# Tuning a minibinder against an antibiotic biosynthesis monooxygenase

Target, an antibiotic biosynthesis monooxygenase from Syntrophobacteraceae: MIHASLRMKFASNKLAEARKTLCEMVERTRFSQGCLGCNVYQGLLERNVLLFEEWWETQADLERHLRSDPYRHVILVIEMAAECPEIRFSEITHSSGLETLEKTRRSYRELA

Starting design, a minibinder of 93 residues: DVLRRLEALMLADPDGEEVPVRAEAQILRDEETGQLYLGVRLEADFPRSRRRVIVSNPVPVDEDKSDEENLEAVLELLRERAEAKGVRIVPVN

Predicted starting complex, target first:
């Protein structure tokens, strides 16, 4: 499983256009082959920051998406950013969920 | 219609658990060529195995075929995608 994270900062006069374009890209990306999820988030404390997040089954699925013509809209948004974007692709081979939190809190209470 | 037919589907795991799907369908346009695609996304949760399954694949719309024929083309691909994840798409009675 591949996680793609794109964090971008915008000038105030660019933010609305960037947000609209990324929202449209979320919908298109969710129907792509191998897409497990796609979302866009806006910072609460840094309101000029947008985070575009994607989840892919395989590296091949991600690479097909990155080469696609629709992805050009994301590239244009990157070019609108005020600074060099923070982009990261991570391969996820293991993950855990709520059980980690429950186990950790139980152990902490037992020591206290 | 397309969405109604999709929402009648279920996913079945190898242990025999059958769960309803959440279905989404959308017509997508390639802005450069004007080609229309039928995009379909199926999502389901298996409570016993604590597993979420998502299958999605757009197919080009064939204007010489009916809406049902175009839907069946995407369902064929989604069945293959589901089988690769160890689940089956089954109809609801």
């Amino acid at each position: 499983m591949i996680h793609a994270s794109l964090r971008m900062k915008f000038a105030s006069n660019k933010l609305a256009e960037a947000r609209k374009t990324l929202c449209e890209m979320v919908e298109r990306t969710r129907f792509s082959q191998g897409c497990l999820g796609c979302n866009v988030y806006q910072g609460l404390l840094e309101r000029n920051v947008l985070l575009f997040e994607e989840w892919w089954e395989t590296q091949a699925d991600l690479e097909r998406h990155l080469r696609s013509d629709p992805y050009r809209h994301v590239i244009l948004v990157i070019e609108m950013a005020a600074e060099c974007p923070e982009i990261r692709f991570s391969e996820i081979t293991h993950s855990s969920g709520l059980e980690t939190l429950e186990k950790t809190r139980r152990s902490y209470r037992e020591l206290a | 219609d397309v969405l109604r037919r999709l929402e009648a589907l279920m996913l079945a795991d190898p242990d025999g658990e059958e769960v309803p799907v959440r279905a989404e369908a959308q017509i997508l346009r390639d802005e450069e060529t004007g080609q229309l695609y039928l995009g379909v996304r199926l999502e389901a949760d298996f409570p016993r195995s604590r597993r979420r399954v998502i299958v999605s694949n757009p197919v080009p719309v064939d204007e010489d075929k009916s809406d049902e024929e175009n839907l069946e083309a995407v369902l064929e691909l989604l069945r293959e995608r589901a089988e690769a994840k160890g689940v089956r798409i089954v109809p609801v009675n």

The site centered on a target helix carrying Glu27, Arg28, Arg30 and Phe31, the following loop from Ser32 to Cys35, and Leu36 on the next strand. Charged target residues, including Glu57, Asp61 and Arg72, lay around it.

The binder met this surface mainly with its strands. Its Glu24, Gln26, Arg41 and Ser56 surrounded target Phe31, its Ile54 rested against target Leu36, and its second helix reached target Gln33 and Glu57. All structures and binding outcomes described here were computed, not measured.

## 1. E32M

E32M scored about level with the starting design. Binder Glu32, in a loop, had been close to target Asp69, another negative charge. Methionine removed that pairing and lay against target Arg72 and His73, while binder Leu28 picked up contact with target Phe31. Trading a likely repulsion for packing looks attractive, but it brought no clear predicted benefit, so the starting sequence remained the working design.

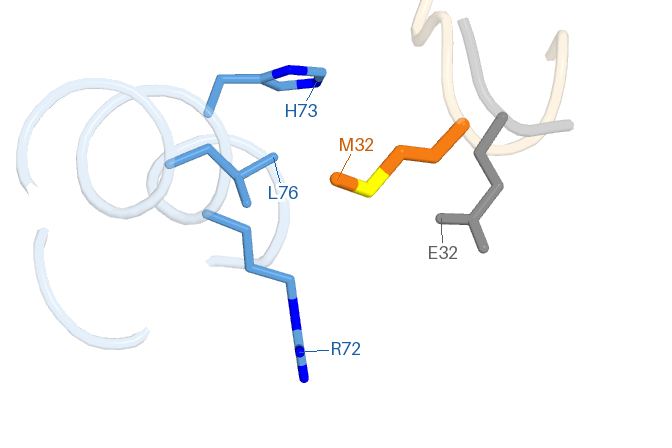
E32M near target Arg72, His73 and Leu76, with the old binder laid onto the new pose, the old side chain in gray, the new one in orange and target residues in blue. These views use one predicted model apiece and draw its polar contacts as dashes; a bond that most other predictions lack is treated as absent in the text.

## 2. K85H

With K85H, predicted affinity decreased. Lys85, on the binder's second helix, had formed a salt bridge with target Glu57, whereas the shorter, mostly neutral histidine only grazed that residue. Losing this interaction probably explains the drop, even though binder Leu28 again gained contact with target Phe31. The change was discarded.

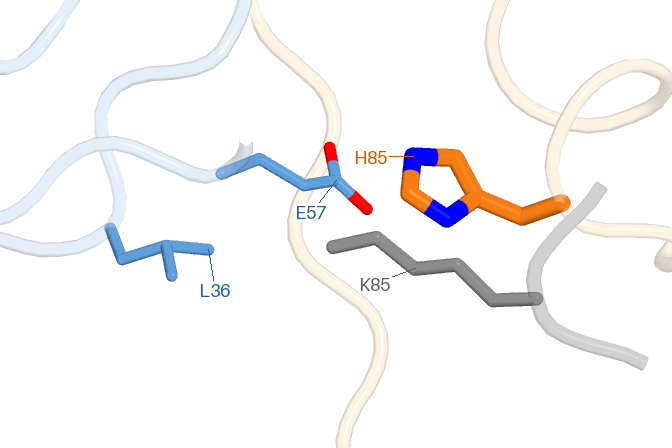
K85H beside target Leu36 and Glu57.

## 3. S56A

The S56A mutant was predicted to bind better. Ser56, on the binder's fifth strand, had touched target Phe31 and hydrogen-bonded to the backbone of target Ser32. Alanine gave up that bond but kept the ring contact, and binder Leu28 also settled against Phe31.

The Leu28 contact had already appeared in two mutants that did not improve, so it is unlikely to be the whole explanation. A methyl group may simply suit an aromatic neighbor better than a hydroxyl, which is costly to remove from water. This mutant became the working design.

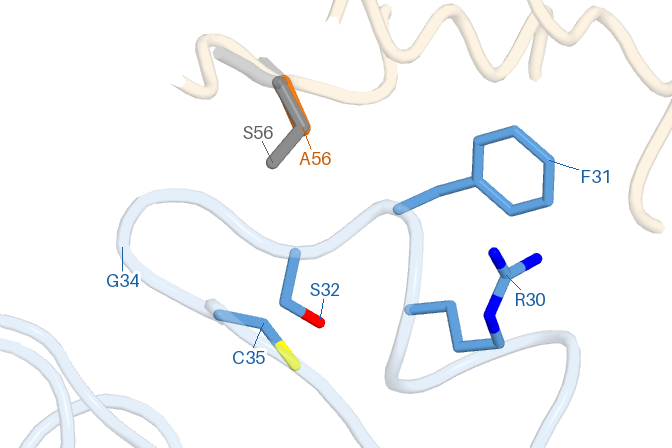
S56A with target Arg30, Phe31, Ser32, Gly34 and Cys35.

## 4. E31A

E31A scored below the working design. Glu31, in a binder loop, had only brushed target Arg28 and His73. Alanine made no lasting contact, although neighboring binder Glu32 now touched His73. These small differences do not explain the loss well, though a longer-range attraction between the glutamate and Arg28 is one possibility. Binder Glu31 stayed.

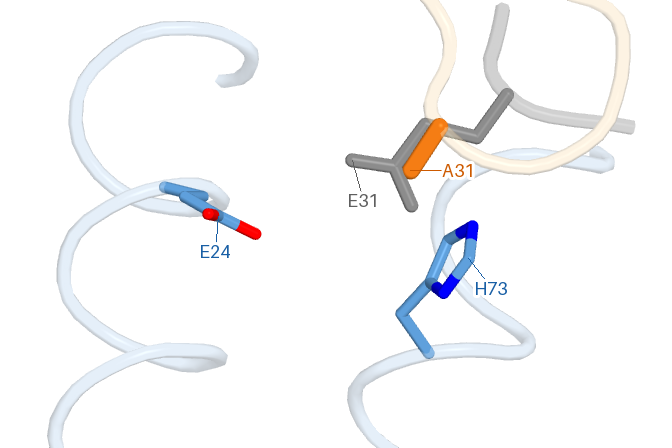
E31A with target Glu24 and His73.

## 5. E31I + I54L + A56V

E31I + I54L + A56V was far inferior by the score. The mutant could not be placed reliably on the target, so its new contacts are unknown. Beforehand, binder Glu31 had skimmed target Arg28 and His73, Ile54 had leaned on target Leu36, and Ala56 had met target Phe31.

Valine might have crowded the ring, and leucine branches differently from isoleucine. Replacing Glu31 had also been costly before. No single change can be blamed, and none was kept.

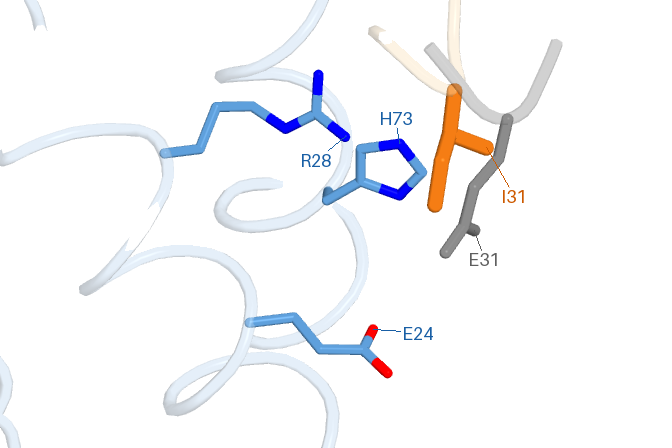
E31I near target Glu24, Arg28 and His73, with the mutant laid onto the earlier design's pose.

## 6. L28Q + G39F + A56S

Predicted affinity fell sharply for L28Q + G39F + A56S, and no dependable binding arrangement emerged. All three binder positions had bordered target Phe31, with Leu28 and Ala56 against it and Gly39, on the fourth strand, just within reach.

A56S undid the earlier gain, L28Q made a hydrophobic contact polar, and G39F put a large ring where there had been no side chain. Plausibly, glycine leaves room that Phe31 needs, but this mutant did not isolate that effect. The working design was unchanged.

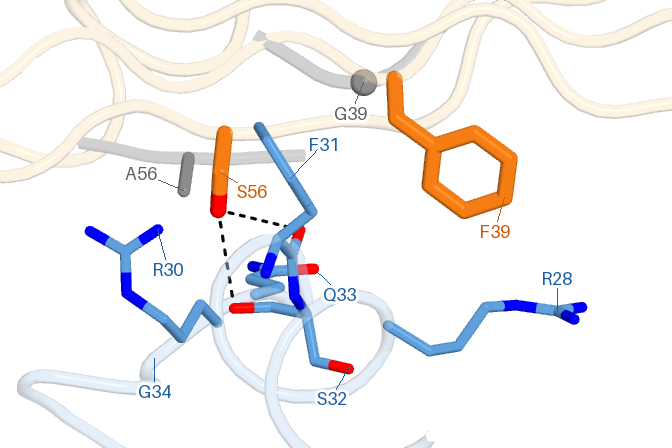
A56S and G39F with target Arg28 and the stretch from Arg30 to Gly34.

## 7. R41E

R41E alone scored far below the working design. Arg41, on the binder's fourth strand, had hydrogen-bonded to the backbone of target Arg30, Cys35 and Leu36 while lying against Phe31. With glutamate, the binder's placement became uncertain.

Because Arg41 sat near the positive side chain of target Arg30, a charge reversal might seem helpful. However, a carboxylate cannot donate hydrogen bonds to backbone carbonyls as arginine can, and those bonds probably outweighed any repulsion. Arginine was retained.

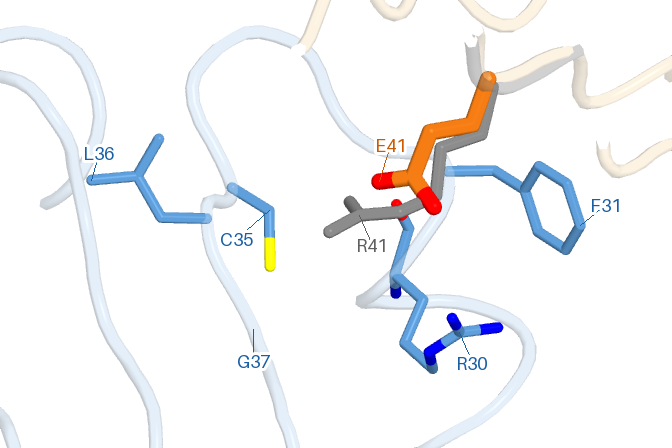
R41E overlaid on the earlier design's pose, with target Arg30, Phe31, Cys35, Leu36 and Gly37.

## 8. A25L

A25L was predicted to bind worse. At this position on the binder's third strand, both alanine and leucine made only marginal contact with target Phe31. The visible loss was elsewhere, as binder Leu28 no longer packed against that ring. Side chains alternate faces along a strand, so the larger residue may have pointed into the binder and disturbed the sheet. It was not carried forward.

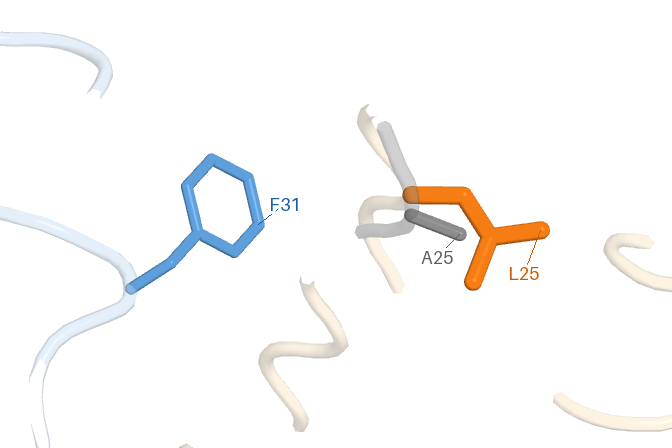
A25L next to target Phe31.

## 9. E24Q + G39K + P58A

For E24Q + G39K + P58A, the decrease in predicted affinity was large, leaving no trustworthy complex to inspect. Binder Glu24 had formed a salt bridge with target Arg30 and touched Phe31. Binder Gly39 had grazed the same ring, and Pro58 had lightly met target Phe31, Ser32 and Gln33.

Glutamine removed the charge behind the salt bridge, while lysine added bulk and positive charge near an arginine-bearing target helix. Either could have hurt, and a cost from P58A cannot be excluded. All three were dropped.

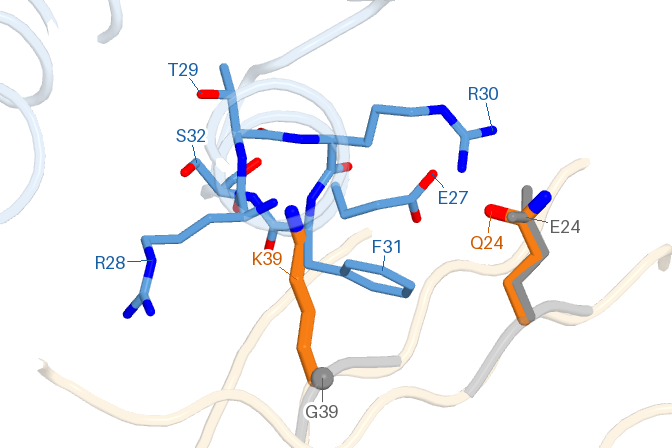
G39K and E24Q laid onto the earlier design's pose, beside target Glu27 through Ser32.

## 10. R41K + I54V + R81Y

The R41K + I54V + R81Y mutant was greatly inferior by the score, and its position on the target was unresolved. Lysine kept the charge of binder Arg41 but lacked the broad guanidinium group that can bridge several backbone sites. Valine shortened the side chain that had met target Leu36, and tyrosine replaced binder Arg81, which had hydrogen-bonded to target Gln33. Given R41E, the loss of Arg41 is a reasonable but unproven suspect. The working design stood.

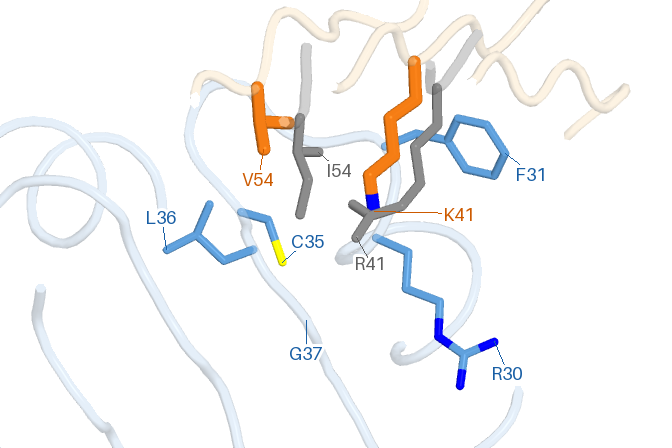
R41K and I54V with target Arg30, Phe31, Cys35, Leu36 and Gly37.

## 11. R29Q + V40M + R41Q

R29Q + V40M + R41Q was predicted to bind much worse, with no reliable docking. Binder Arg29 had made a backbone hydrogen bond to target Arg28, a kind of contact that can survive substitution, and binder Val40 had hardly touched target Phe31. Glutamine at binder position 41 can donate hydrogen bonds, but it may be too short to reproduce the arginine's network. The effects could not be separated, and the set was rejected.

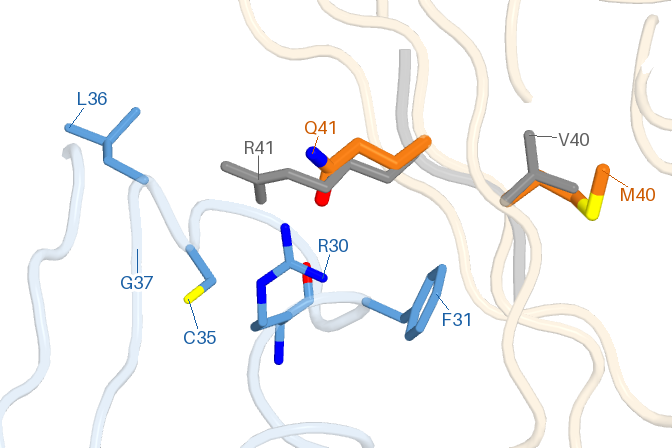
R41Q and V40M on the earlier design's pose, near target Arg30, Phe31, Cys35, Leu36 and Gly37.

## 12. D30N + I54F + K85D

D30N + I54F + K85D scored far below the working design and gave no credible bound structure. Binder Asp30 had made only glancing contact with target Arg28. Phenylalanine may have been too bulky for the place Ile54 held against target Leu36, and K85D turned the salt-bridge partner of target Glu57 into a like charge. Any of these could have contributed, and none was adopted.

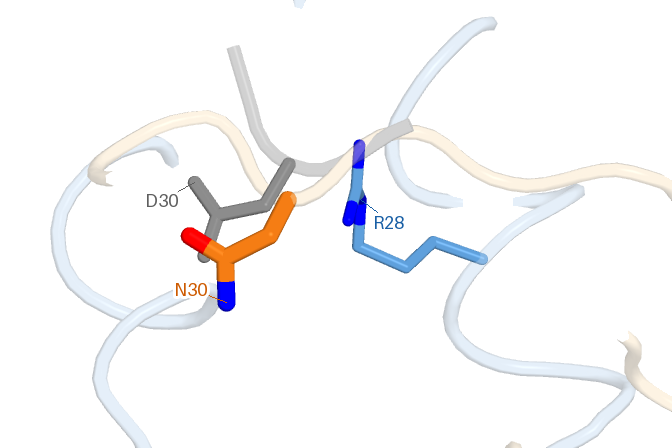
D30N beside target Arg28, with the mutant placed on the earlier design's pose.

## 13. D30N + R41S + I54V

Predicted affinity decreased steeply with D30N + R41S + I54V, and the new contacts could not be assigned. Serine is much too short to span the target backbone sites that binder Arg41 had joined. D30N, near target Arg28, and I54V, at target Leu36, had appeared only in other poorly scoring combinations, so their own costs remained unknown. This mutant was also set aside.

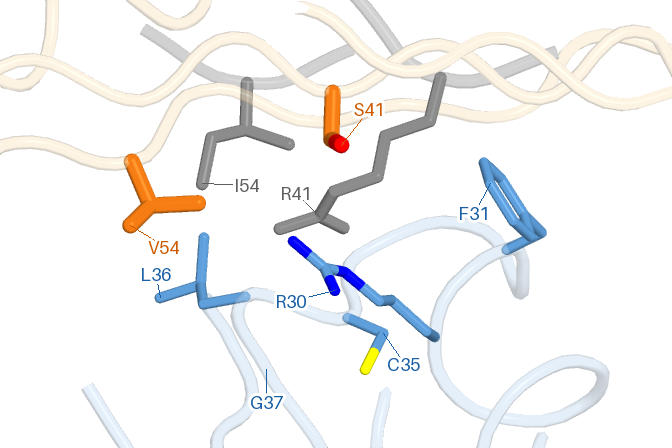
R41S and I54V alongside target Arg30, Phe31, Cys35, Leu36 and Gly37.

## 14. P58Q + K85Q + P91D

P58Q + K85Q + P91D was superior by the score. Where binder Pro58 had only skimmed the target, glutamine hydrogen-bonded to the backbone of Phe31. Binder Gln85 replaced the salt bridge to target Glu57 with a hydrogen bond and packing. Binder position 91 had no persistent target contact before or after.

Nearby, binder Arg81 gave up its hydrogen bond to target Gln33 and formed salt bridges with target Glu57 and Asp61, while binder Asn57 came against Gln33. The new backbone bond and this rearrangement plausibly both helped, though no change was tested alone. All three joined S56A in the working design.

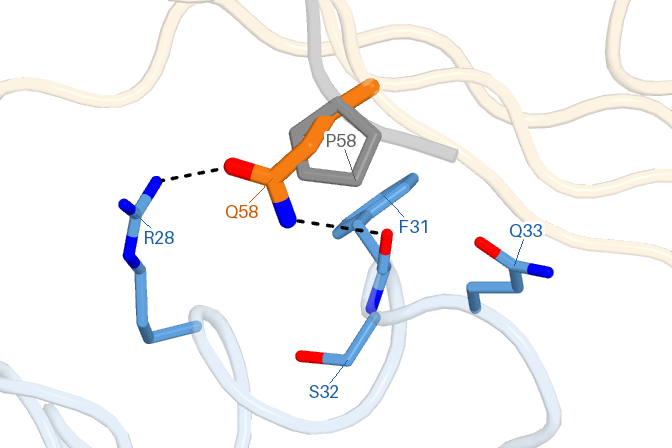
P58Q with target Arg28, Phe31, Ser32 and Gln33.

## 15. Q26A + A84R + Q85H

Q26A + A84R + Q85H scored above the working design. On the binder's third strand, Ala26 lost the glutamine's hydrogen bond to target Glu27 but stayed against Phe31. Binder Arg84 scarcely reached target Thr58, and His85 maintained a hydrogen bond to target Glu57. Binder Leu28 and Arg41 gained packing against target Glu27 and Arg30, respectively, and binder Asn57 exchanged its packing on target Gln33 for a hydrogen bond.

As with S56A, a smaller side chain beside Phe31 may have allowed a closer fit, although the credit cannot be divided. Histidine at binder position 85 had scored worse earlier, when it hardly reached Glu57, so its value seems to depend on its surroundings. All three changes were kept.

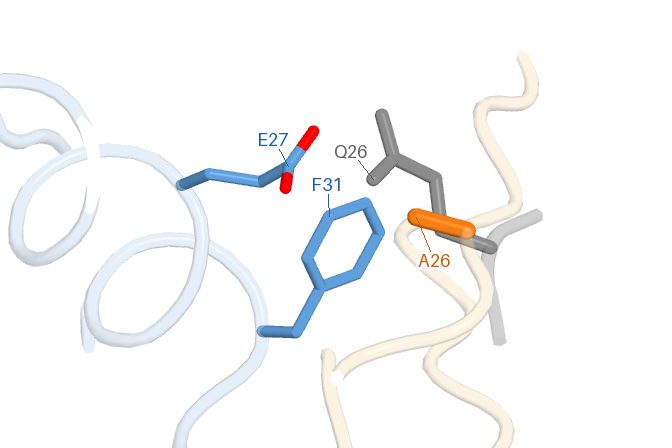
Q26A beside target Glu27 and Phe31.

## 16. R41Y

The R41Y mutant was predicted to bind far worse and had no well-defined placement. Binder Arg41 had still been bonded to the backbone of target Arg30, Cys35 and Leu36, while packing against Arg30 and Phe31. Tyrosine could in principle stack with Phe31, but its lone hydroxyl probably could not replace those bonds. Arginine stayed.

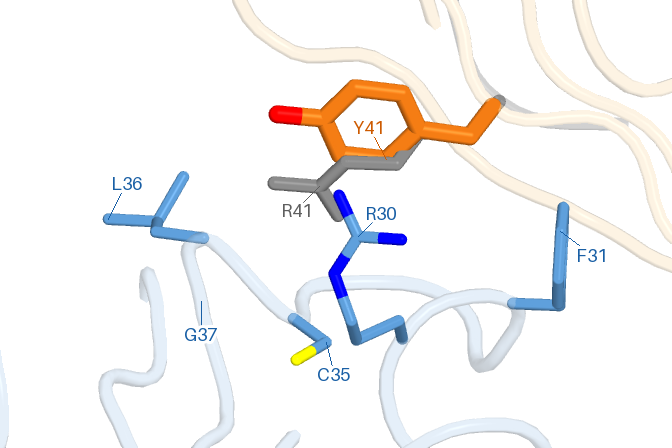
R41Y laid onto the earlier design's pose, with target Arg30, Phe31, Cys35, Leu36 and Gly37.

## The final design and what this target wants

The best design was mutant 15, carrying Q26A + S56A + P58Q + A84R + K85H + P91D relative to the start. It scored far above the starting design, and its interface was predicted with confidence.

Final sequence: DVLRRLEALMLADPDGEEVPVRAEAAILRDEETGQLYLGVRLEADFPRSRRRVIVANQVPVDEDKSDEENLEAVLELLRERAERHGVRIVDVN

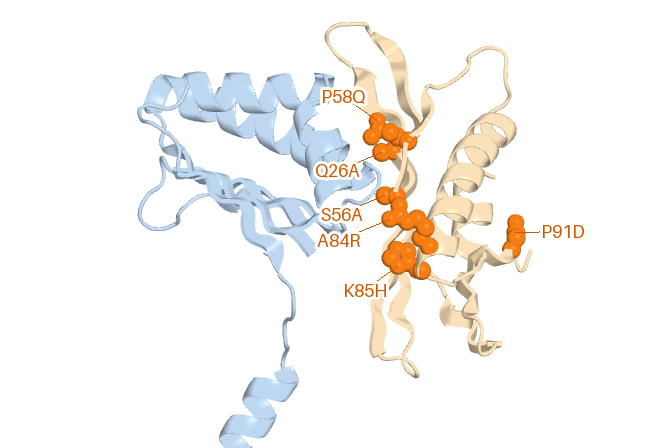
The whole final complex, with the target in pale blue, the binder in pale orange and side chains that differ from the start as orange spheres.

The predictions most clearly favor arginine at binder position 41, bonded to the target backbone at Arg30, Cys35 and Leu36. Every mutant lacking it scored far worse, including two single changes. Around target Phe31, they favor compact nonpolar packing from binder Ala56 and Leu28, with Ala26 and Gly39 supported only by combined changes.

The favored design also pairs binder Glu24 with target Arg30, Ile54 with target Leu36, and Gln58 with the backbone of target Phe31. At the acidic patch of target Glu57 and Asp61, it supplies positive charge or hydrogen bonding through binder Arg81 and His85.

The predictions argue against replacing binder Arg41 or Glu31 and against leucine at binder position 25. Less certainly, they disfavor bulk at binder positions 39 and 56, substitutes for Ile54, and a negative charge facing target Glu57.